# Sequence changes in a minibinder against a pyridoxamine 5'-phosphate oxidase N-terminal domain-containing protein

Target, from the Terrabacteria group: MPRSLTEPERQAFLAEPRLGVLSVAADDGRPPTIVPVWHHYEPGGDLSFYSHARGRKTGLIERAGAVSFVVKDDAPPYKYVAVEGSLVRTDRPPSADQLAAIARRYLPEDQVQGYVAAELENDLVVYAIRPDRWLSADFGDEDA

Starting binder: MEEQFKRLMRVAREALKDDKEFLEELAVFSERLEEVLAEEEEKGSSEEALLDIFDDFWDMLQYLMFEALYERRKRQ

All structures and binding outcomes described here were predicted computationally, and none was measured.

## L8Y + D52A

Status of L8Y + D52A: predicted affinity fell below that of the parent (the best design so far), which was kept. Binder Leu8, in helix 1, had rested against target Tyr115 and Glu119, while Asp52, in helix 3, had hydrogen-bonded to the target's Arg56 backbone. The variant could not be placed reliably. Crowding by tyrosine or loss of the hydrogen bond could have been responsible.

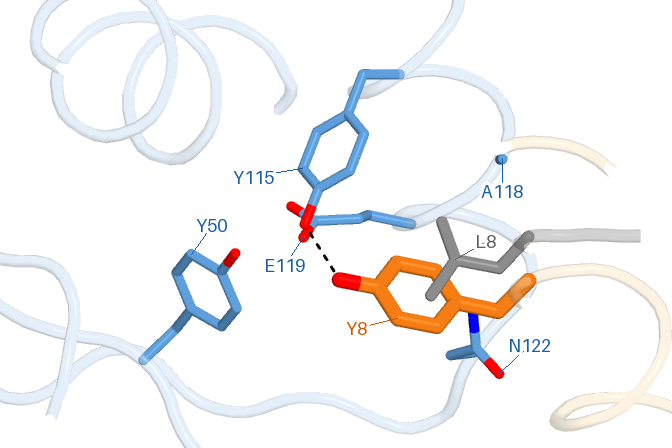
L8Y near target Tyr115, Ala118 and Glu119, with the old side chain gray, the new one orange and target residues blue. Dashes in these pictures mark polar contacts in a single prediction; the discussion ignores those that don't recur across predictions.

## W58H + Y70K

With W58H + Y70K, predicted binding improved greatly, and this variant became the parent. In helix 3, binder Trp58 had covered target Tyr50, Ser51, His52 and Glu119. The smaller histidine retained contact with Tyr50 and the hydrogen bond to Glu119. Tyr70 had only grazed target Asp74, whereas lysine formed a salt bridge with it. Charge pairing plausibly helped, although neither change was tested alone.

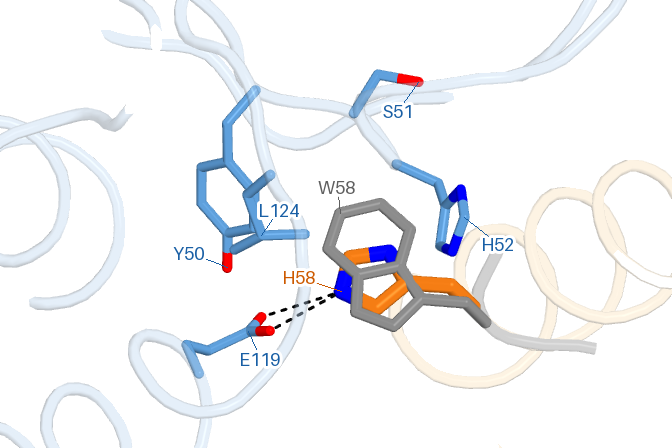
W58H beside target Tyr50, Ser51, His52 and Glu119.

## L8K + L69F

L8K + L69F was predicted to be strongly affinity-reducing and was discarded. Binder Lys8 formed a salt bridge with target Glu119 but lost leucine's contact with Ala118, and binder residue 4 disengaged from target Asn122. Phe69, in helix 3, met target Leu107 and Pro108 as leucine had. The salt bridge may not have repaid the cost of placing a charge against a partly nonpolar surface.

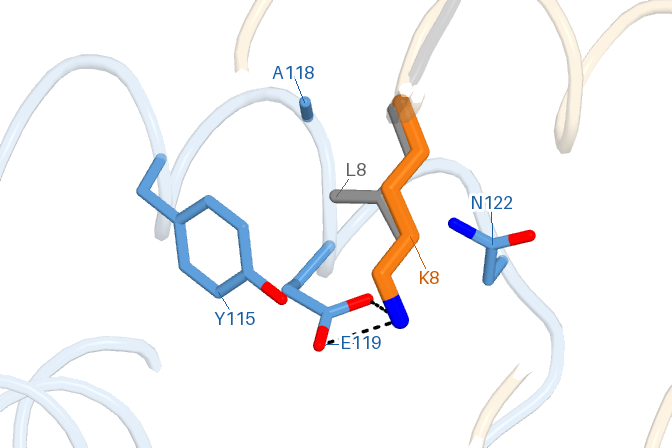
L8K beside target Tyr115, Ala118 and Glu119.

## Q4G + L51H + D52T + Q62H

Status of Q4G + L51H + D52T + Q62H: predicted affinity rose, making this the new parent. Binder Gly4 gave up glutamine's packing against target Glu121 and Asn122 but kept the backbone hydrogen bond to Asn122. In helix 3, His51 added a hydrogen bond to target Arg54, which leucine had merely lain against, and Thr52 preserved the bond to the Arg56 backbone.

Like glutamine, binder His62 engaged target Trp38 and Tyr50, but it also hydrogen-bonded to Tyr115 and Glu119. A compact ring able to donate and accept hydrogen bonds seemed suited to this aromatic, polar site, though its share of the gain was unresolved.

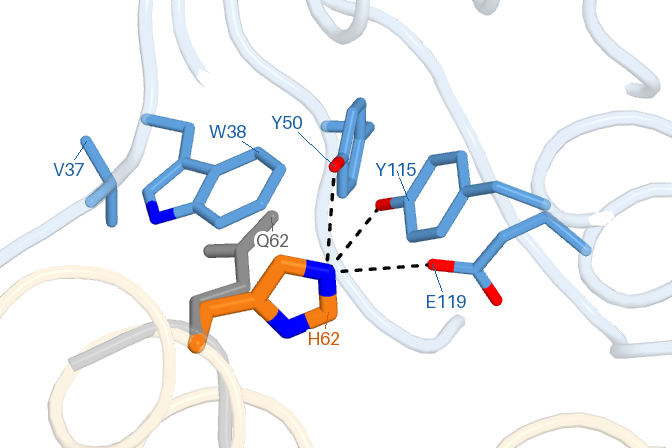
Q62H among target Trp38, Tyr50, Tyr115 and Glu119.

## F5V + A15G + E67P

With F5V + A15G + E67P, predicted binding weakened, and the parent stood. In helix 1, binder Val5 lost phenylalanine's backbone hydrogen bond to target Asn122, while Gly15 kept a backbone bond to Gln111 without alanine's packing. Pro67 lost glutamate's marginal contact with target Leu19. Glycine and proline may also have destabilized their helices.

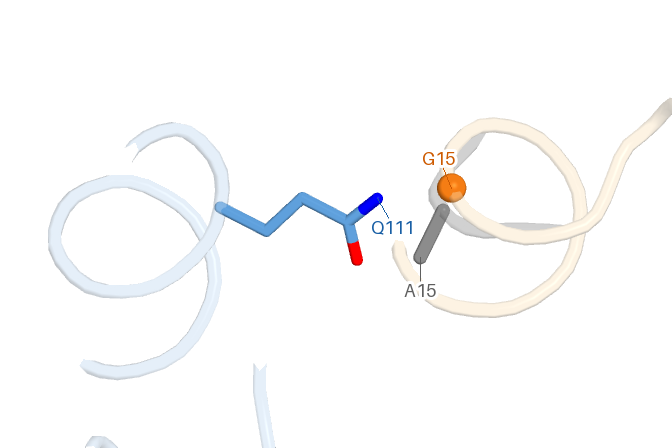
A15G beside target Gln111.

## T52S + F66Y + L69F

T52S + F66Y + L69F was roughly affinity-neutral in the prediction and was not adopted. Binder Ser52 used its hydroxyl-bearing position as threonine had, bonding to the target's Arg56 backbone. Tyr66, in helix 3, kept phenylalanine's contacts with target Leu19 and Tyr106 but not Arg18. Phe69 sat more firmly than leucine against target Leu107 and Pro108, with no evident net benefit.

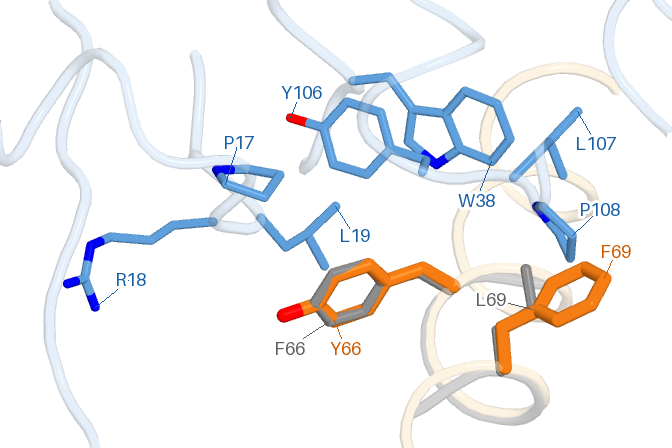
F66Y and L69F near target Arg18, Leu19, Tyr106, Leu107 and Pro108.

## A15M + E48D + F66A + K70E

Status of A15M + E48D + F66A + K70E: predicted affinity dropped sharply, and the changes were rejected. Binder Ala66 largely vacated the ring's site at target Arg18, Leu19 and Tyr106. Glu70 lost the salt bridge to target Asp74 and presumably faced repulsion from it. Met15 exchanged target Gln111 for Leu107 and Pro108, and the shorter Asp48, in helix 3, no longer reached Gly55. The losses at 66 and 70 offered the likeliest explanation.

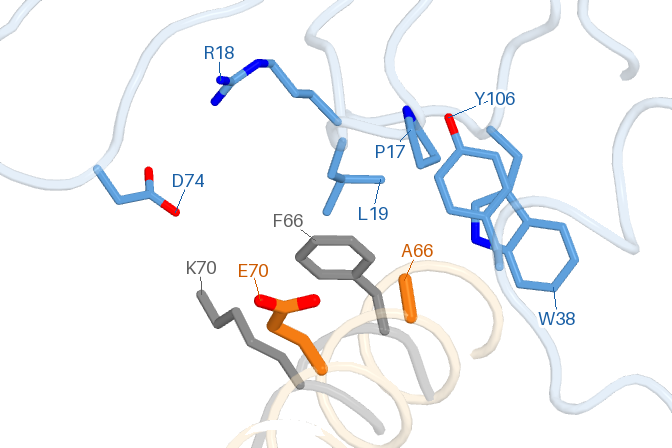
F66A and K70E near target Arg18, Leu19, Asp74 and Tyr106.

## E2T + A15L + T52V + D55Y

With E2T + A15L + T52V + D55Y, predicted binding weakened greatly, leaving the parent in place. Binder Asp55, in helix 3, had hydrogen-bonded to target Ser51 and the His52 backbone and paired with Lys57. Tyrosine reached the Lys57 backbone but could not pair with its charge. Val52, lacking a hydroxyl, lost target Arg56, and Thr2 lost glutamate's bond to target His52. Leu15 touched target Pro108 and Gln111 without alanine's backbone bond. The broad loss of polar contacts probably mattered.

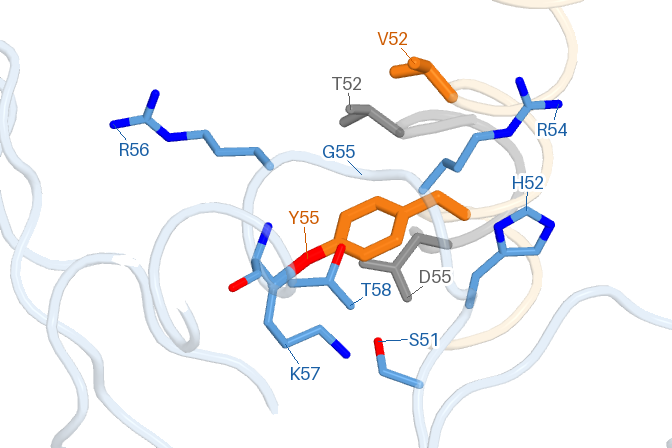
D55Y and T52V near target Ser51, His52, Arg56 and Lys57.

## D55L + Y63H + F66W

D55L + Y63H + F66W was predicted to reduce affinity markedly and was set aside. Binder Leu55 still lay against target His52 but made none of aspartate's polar bonds, and nearby Thr52 released the target's Arg56 backbone. His63 stayed on target Leu19, like tyrosine, while Trp66 kept phenylalanine's partners and added a hydrogen bond to the Pro17 backbone. The contacts thus pointed toward D55L without isolating it.

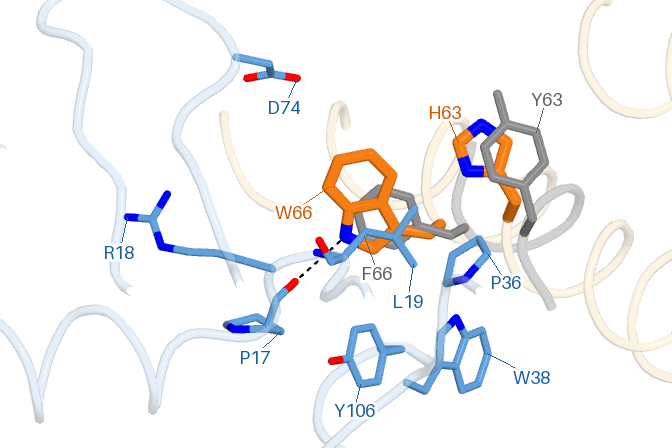
F66W and Y63H near target Pro17, Arg18, Leu19 and Tyr106.

## F5M + E14P + E48D + D55L

Status of F5M + E14P + E48D + D55L: predicted affinity fell far below that of the parent, which was retained. No dependable binding mode emerged. In the parent, binder Phe5 had bonded through its backbone to target Asn122, Glu14 had brushed Gln111, and Glu48 had touched Gly55. Removing the Asp55 carboxylate and putting proline into helix 1 were both plausible liabilities.

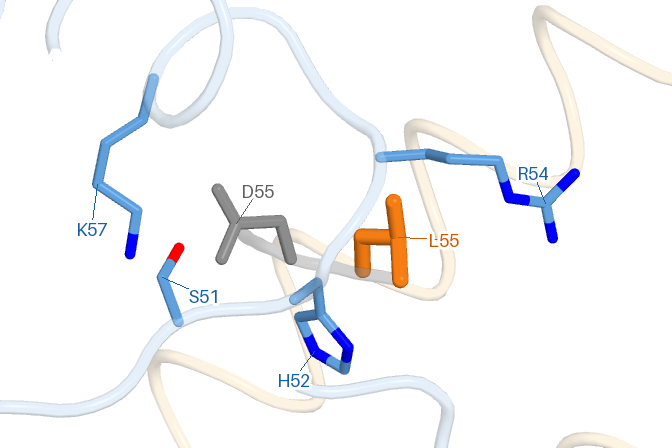
D55L near target Ser51, His52 and Lys57.

## F54W + D55E + L69F

With F54W + D55E + L69F, predicted binding held roughly steady, and the parent was unchanged. Binder Glu55 lost the salt bridge to target Lys57 but hydrogen-bonded to Thr58 and to the backbone of Gly55, Lys57 and Thr58. A carboxylate could apparently find alternative partners in this loop. Trp54 met target His52 as phenylalanine had, and Phe69 made firmer contact with target Leu107 and Pro108 and also reached Gln111.

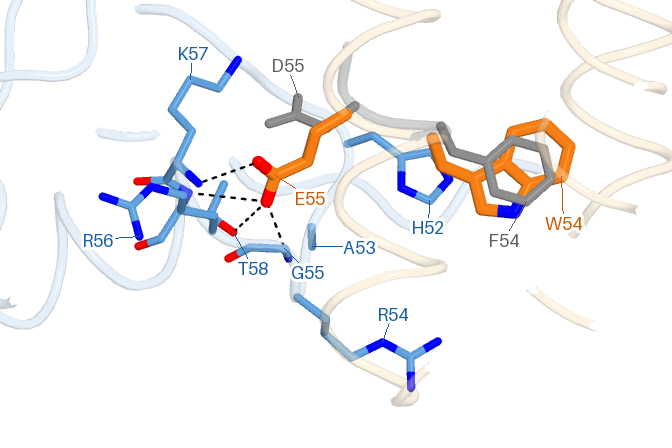
D55E and F54W near target His52, Gly55, Lys57 and Thr58.

## E14T + D55L + M65D

E14T + D55L + M65D was strongly affinity-reducing in the prediction and was dropped. The complex could not be modelled with confidence, so new contacts were unknown. Binder Glu14 had been peripheral, but Leu55 again removed the carboxylate facing target Lys57. Asp65 replaced a helix 3 methionine resting on target Trp38, probably a poor setting for a charge.

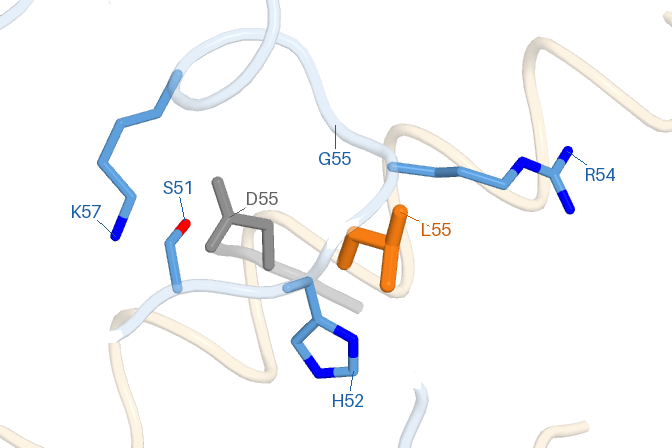
D55L near target Ser51, His52, Gly55 and Lys57.

## L8V + F54L + F66Y

Status of L8V + F54L + F66Y: predicted affinity increased, and the variant replaced the parent. Binder Val8 kept leucine's contacts with target Tyr115, Ala118 and Glu119, and Tyr66 kept phenylalanine's with Arg18, Leu19 and Tyr106. Leu54 largely withdrew from target His52, which gained a hydrogen bond from binder His58, while binder Val11 gained target Ala118. Smaller side chains may have let their neighbors settle, but the changed residues' own contacts did not explain the gain.

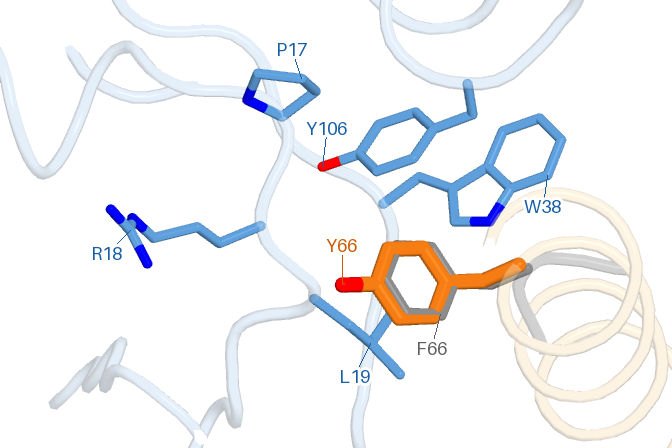
F66Y beside target Arg18, Leu19 and Tyr106.

## L61K + Y66F

With L61K + Y66F, predicted binding weakened, so neither change was kept. Binder Leu61, in helix 3, had scarcely reached target Tyr115. Lysine hydrogen-bonded to it and formed a salt bridge with Glu119. However, binder His58 and His62 both lost their bonds to Glu119, and His58 also lost its bond to target His52. Phe66 kept tyrosine's partners. The lysine may have competed with the histidines for the same carboxylate.

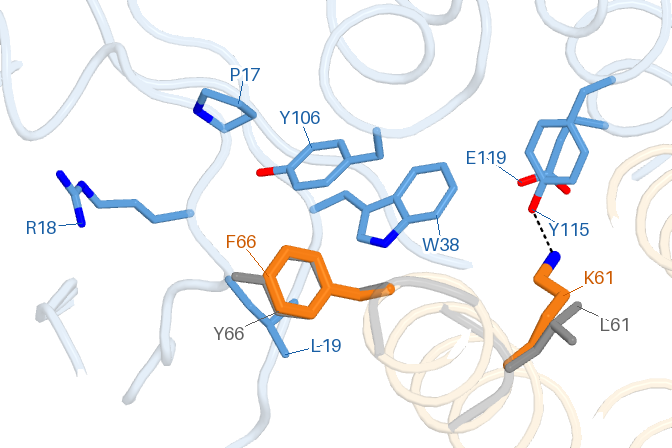
Y66F and L61K near target Arg18, Leu19, Tyr106, Tyr115 and Glu119.

## M1G + R7K

M1G + R7K was predicted to be about affinity-neutral and was not carried forward. In helix 1, binder Lys7 reproduced arginine's contact with target Ala118 and its salt bridge to Glu121, suggesting that either cation served. The terminal Met1 had lacked a stable partner, and glycine only skimmed target Asn122.

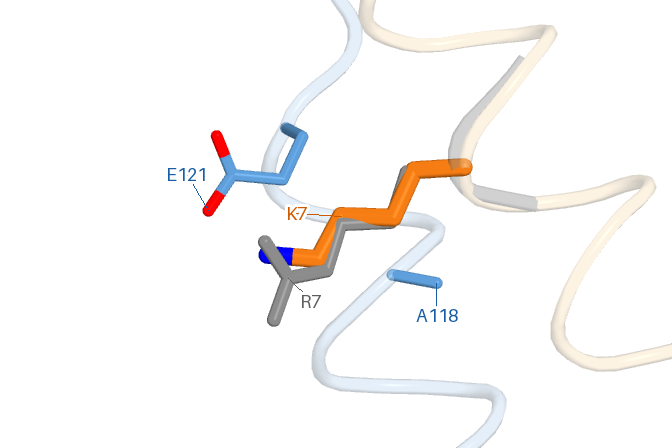
R7K beside target Ala118 and Glu121.

## V36R + E47D

Status of V36R + E47D: predicted affinity stayed near that of the parent, which remained in use. Binder position 36, in helix 2, made no lasting target contact as valine or arginine. Asp47, in helix 3, maintained glutamate's salt bridge to target Arg54, so the shorter acid appeared sufficient.

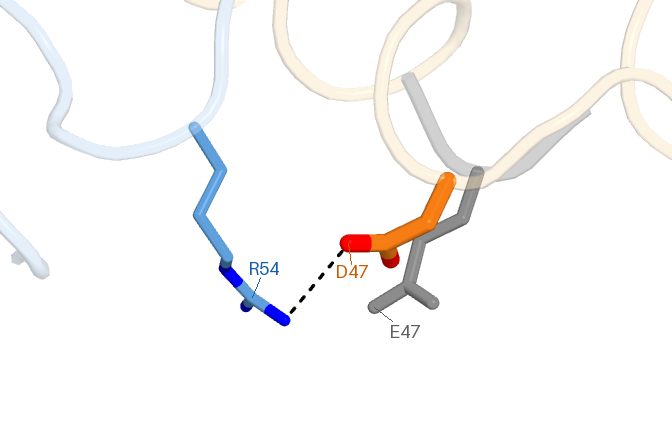
E47D beside target Arg54.

## A12M + A15S

With A12M + A15S, predicted binding declined, and the variant was discarded. Binder Met12 lay against target Tyr115, which alanine had hardly reached, and Ser15 kept alanine's contact with Gln111. Elsewhere, binder Val11 lost target Ala118, and binder His58 lost its bond to target His52. Added bulk might have shifted helix 1, but the local contacts gave no clear cause.

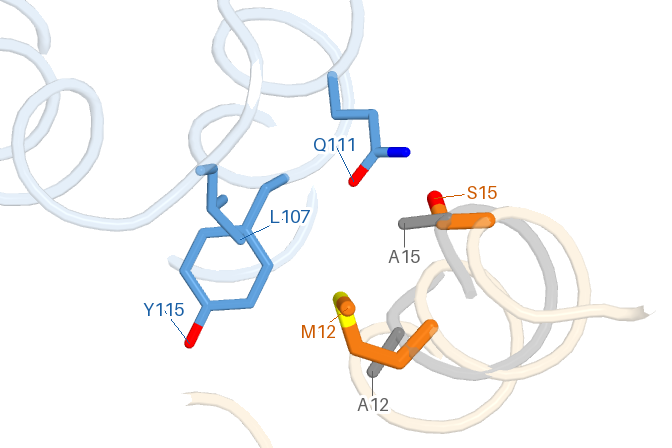
A12M and A15S near target Leu107, Gln111 and Tyr115.

## V8I + L54M + H62Y

V8I + L54M + H62Y was predicted to lower affinity substantially and was rejected. Binder Tyr62 still contacted target Trp38 and bonded to Glu119, but lost histidine's hydrogen bonds to Tyr50 and Tyr115. Ile8 kept valine's partners. Met54 pressed more closely on target His52, which lost its bond to binder His58. Disruption of the histidine network was a plausible cause.

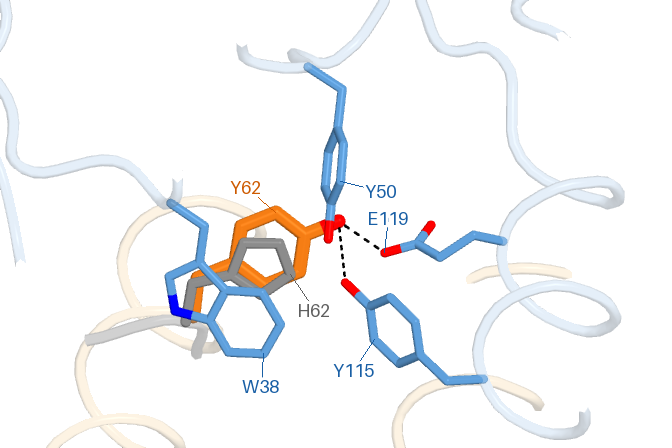
H62Y among target Trp38, Tyr50, Tyr115 and Glu119.

## R7K + A15I + D59S

Status of R7K + A15I + D59S: predicted affinity improved over the parent, and all three changes were kept. Binder Lys7 again preserved the salt bridge to target Glu121. Ile15 extended alanine's contact with target Gln111 to Leu107 and Tyr115. Ser59, in helix 3, gave up aspartate's salt bridge to target Lys57 and only grazed Val35 and Pro36.

Since R7K had appeared in a neutral variant, A15I or D59S more likely contributed. Isoleucine may have fitted this patch particularly well, as methionine and leucine had not reached Tyr115, though both had accompanied other potentially damaging changes.

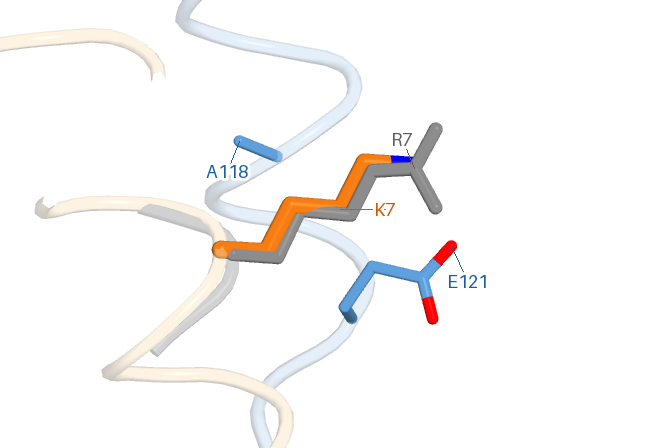
R7K beside target Ala118 and Glu121.

## Final design and target preferences

The best design overall combined Q4G + R7K + L8V + A15I + L51H + D52T + F54L + W58H + D59S + Q62H + F66Y + Y70K. Its interface was modelled confidently, and it was predicted to bind far better than the starting binder.

Final binder: MEEGFKKVMRVAREILKDDKEFLEELAVFSERLEEVLAEEEEKGSSEEALHTILDDFHSMLHYLMYEALKERRKRQ

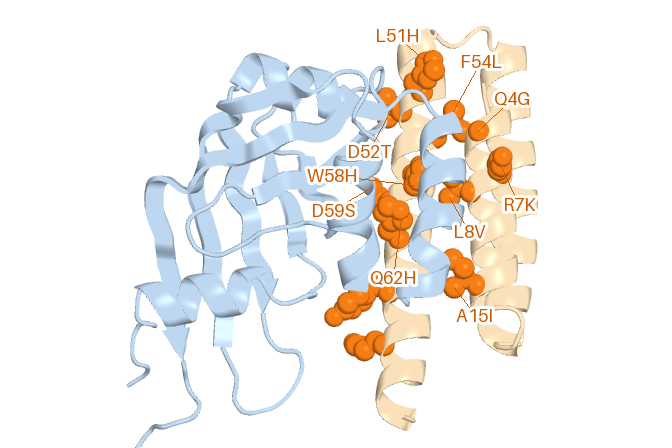
The final complex, with the target pale blue, the binder pale orange and side chains differing from the start shown as orange spheres.

Because changes were always made in combination, preferences at single positions remained inferences. On binder helix 1, the predictions favored a cation at 7 facing target Glu121, and the branched hydrophobic residues Val8, Val11 and Ile15 along target Tyr115. Residues 4 and 5 engaged target Asn122 through their backbones.

On helix 3, the predictions favored histidines at 58 and 62, sharing target Glu119 and linking it to His52, Tyr50 and Tyr115. The target segment from His52 to Lys57 was best matched by binder His51, a small hydrogen-bonding residue at 52 and a carboxylate at 55, whereas the acid at 59 was dispensable. Farther along, the favored binder residues were Met65 against target Trp38, aromatics at 63 and 66 against Leu19, and Lys70 opposite Asp74.

The predictions argued most consistently against replacing binder Asp55 with leucine or tyrosine. Other changes to avoid, on weaker evidence, were tyrosine or lysine at 8, lysine at 61, tyrosine at 62, alanine at 66, acids at 65 or 70, and proline within the binding helices. New contacts tended to accompany weaker predicted binding when they came at the expense of the histidines' hydrogen bonds.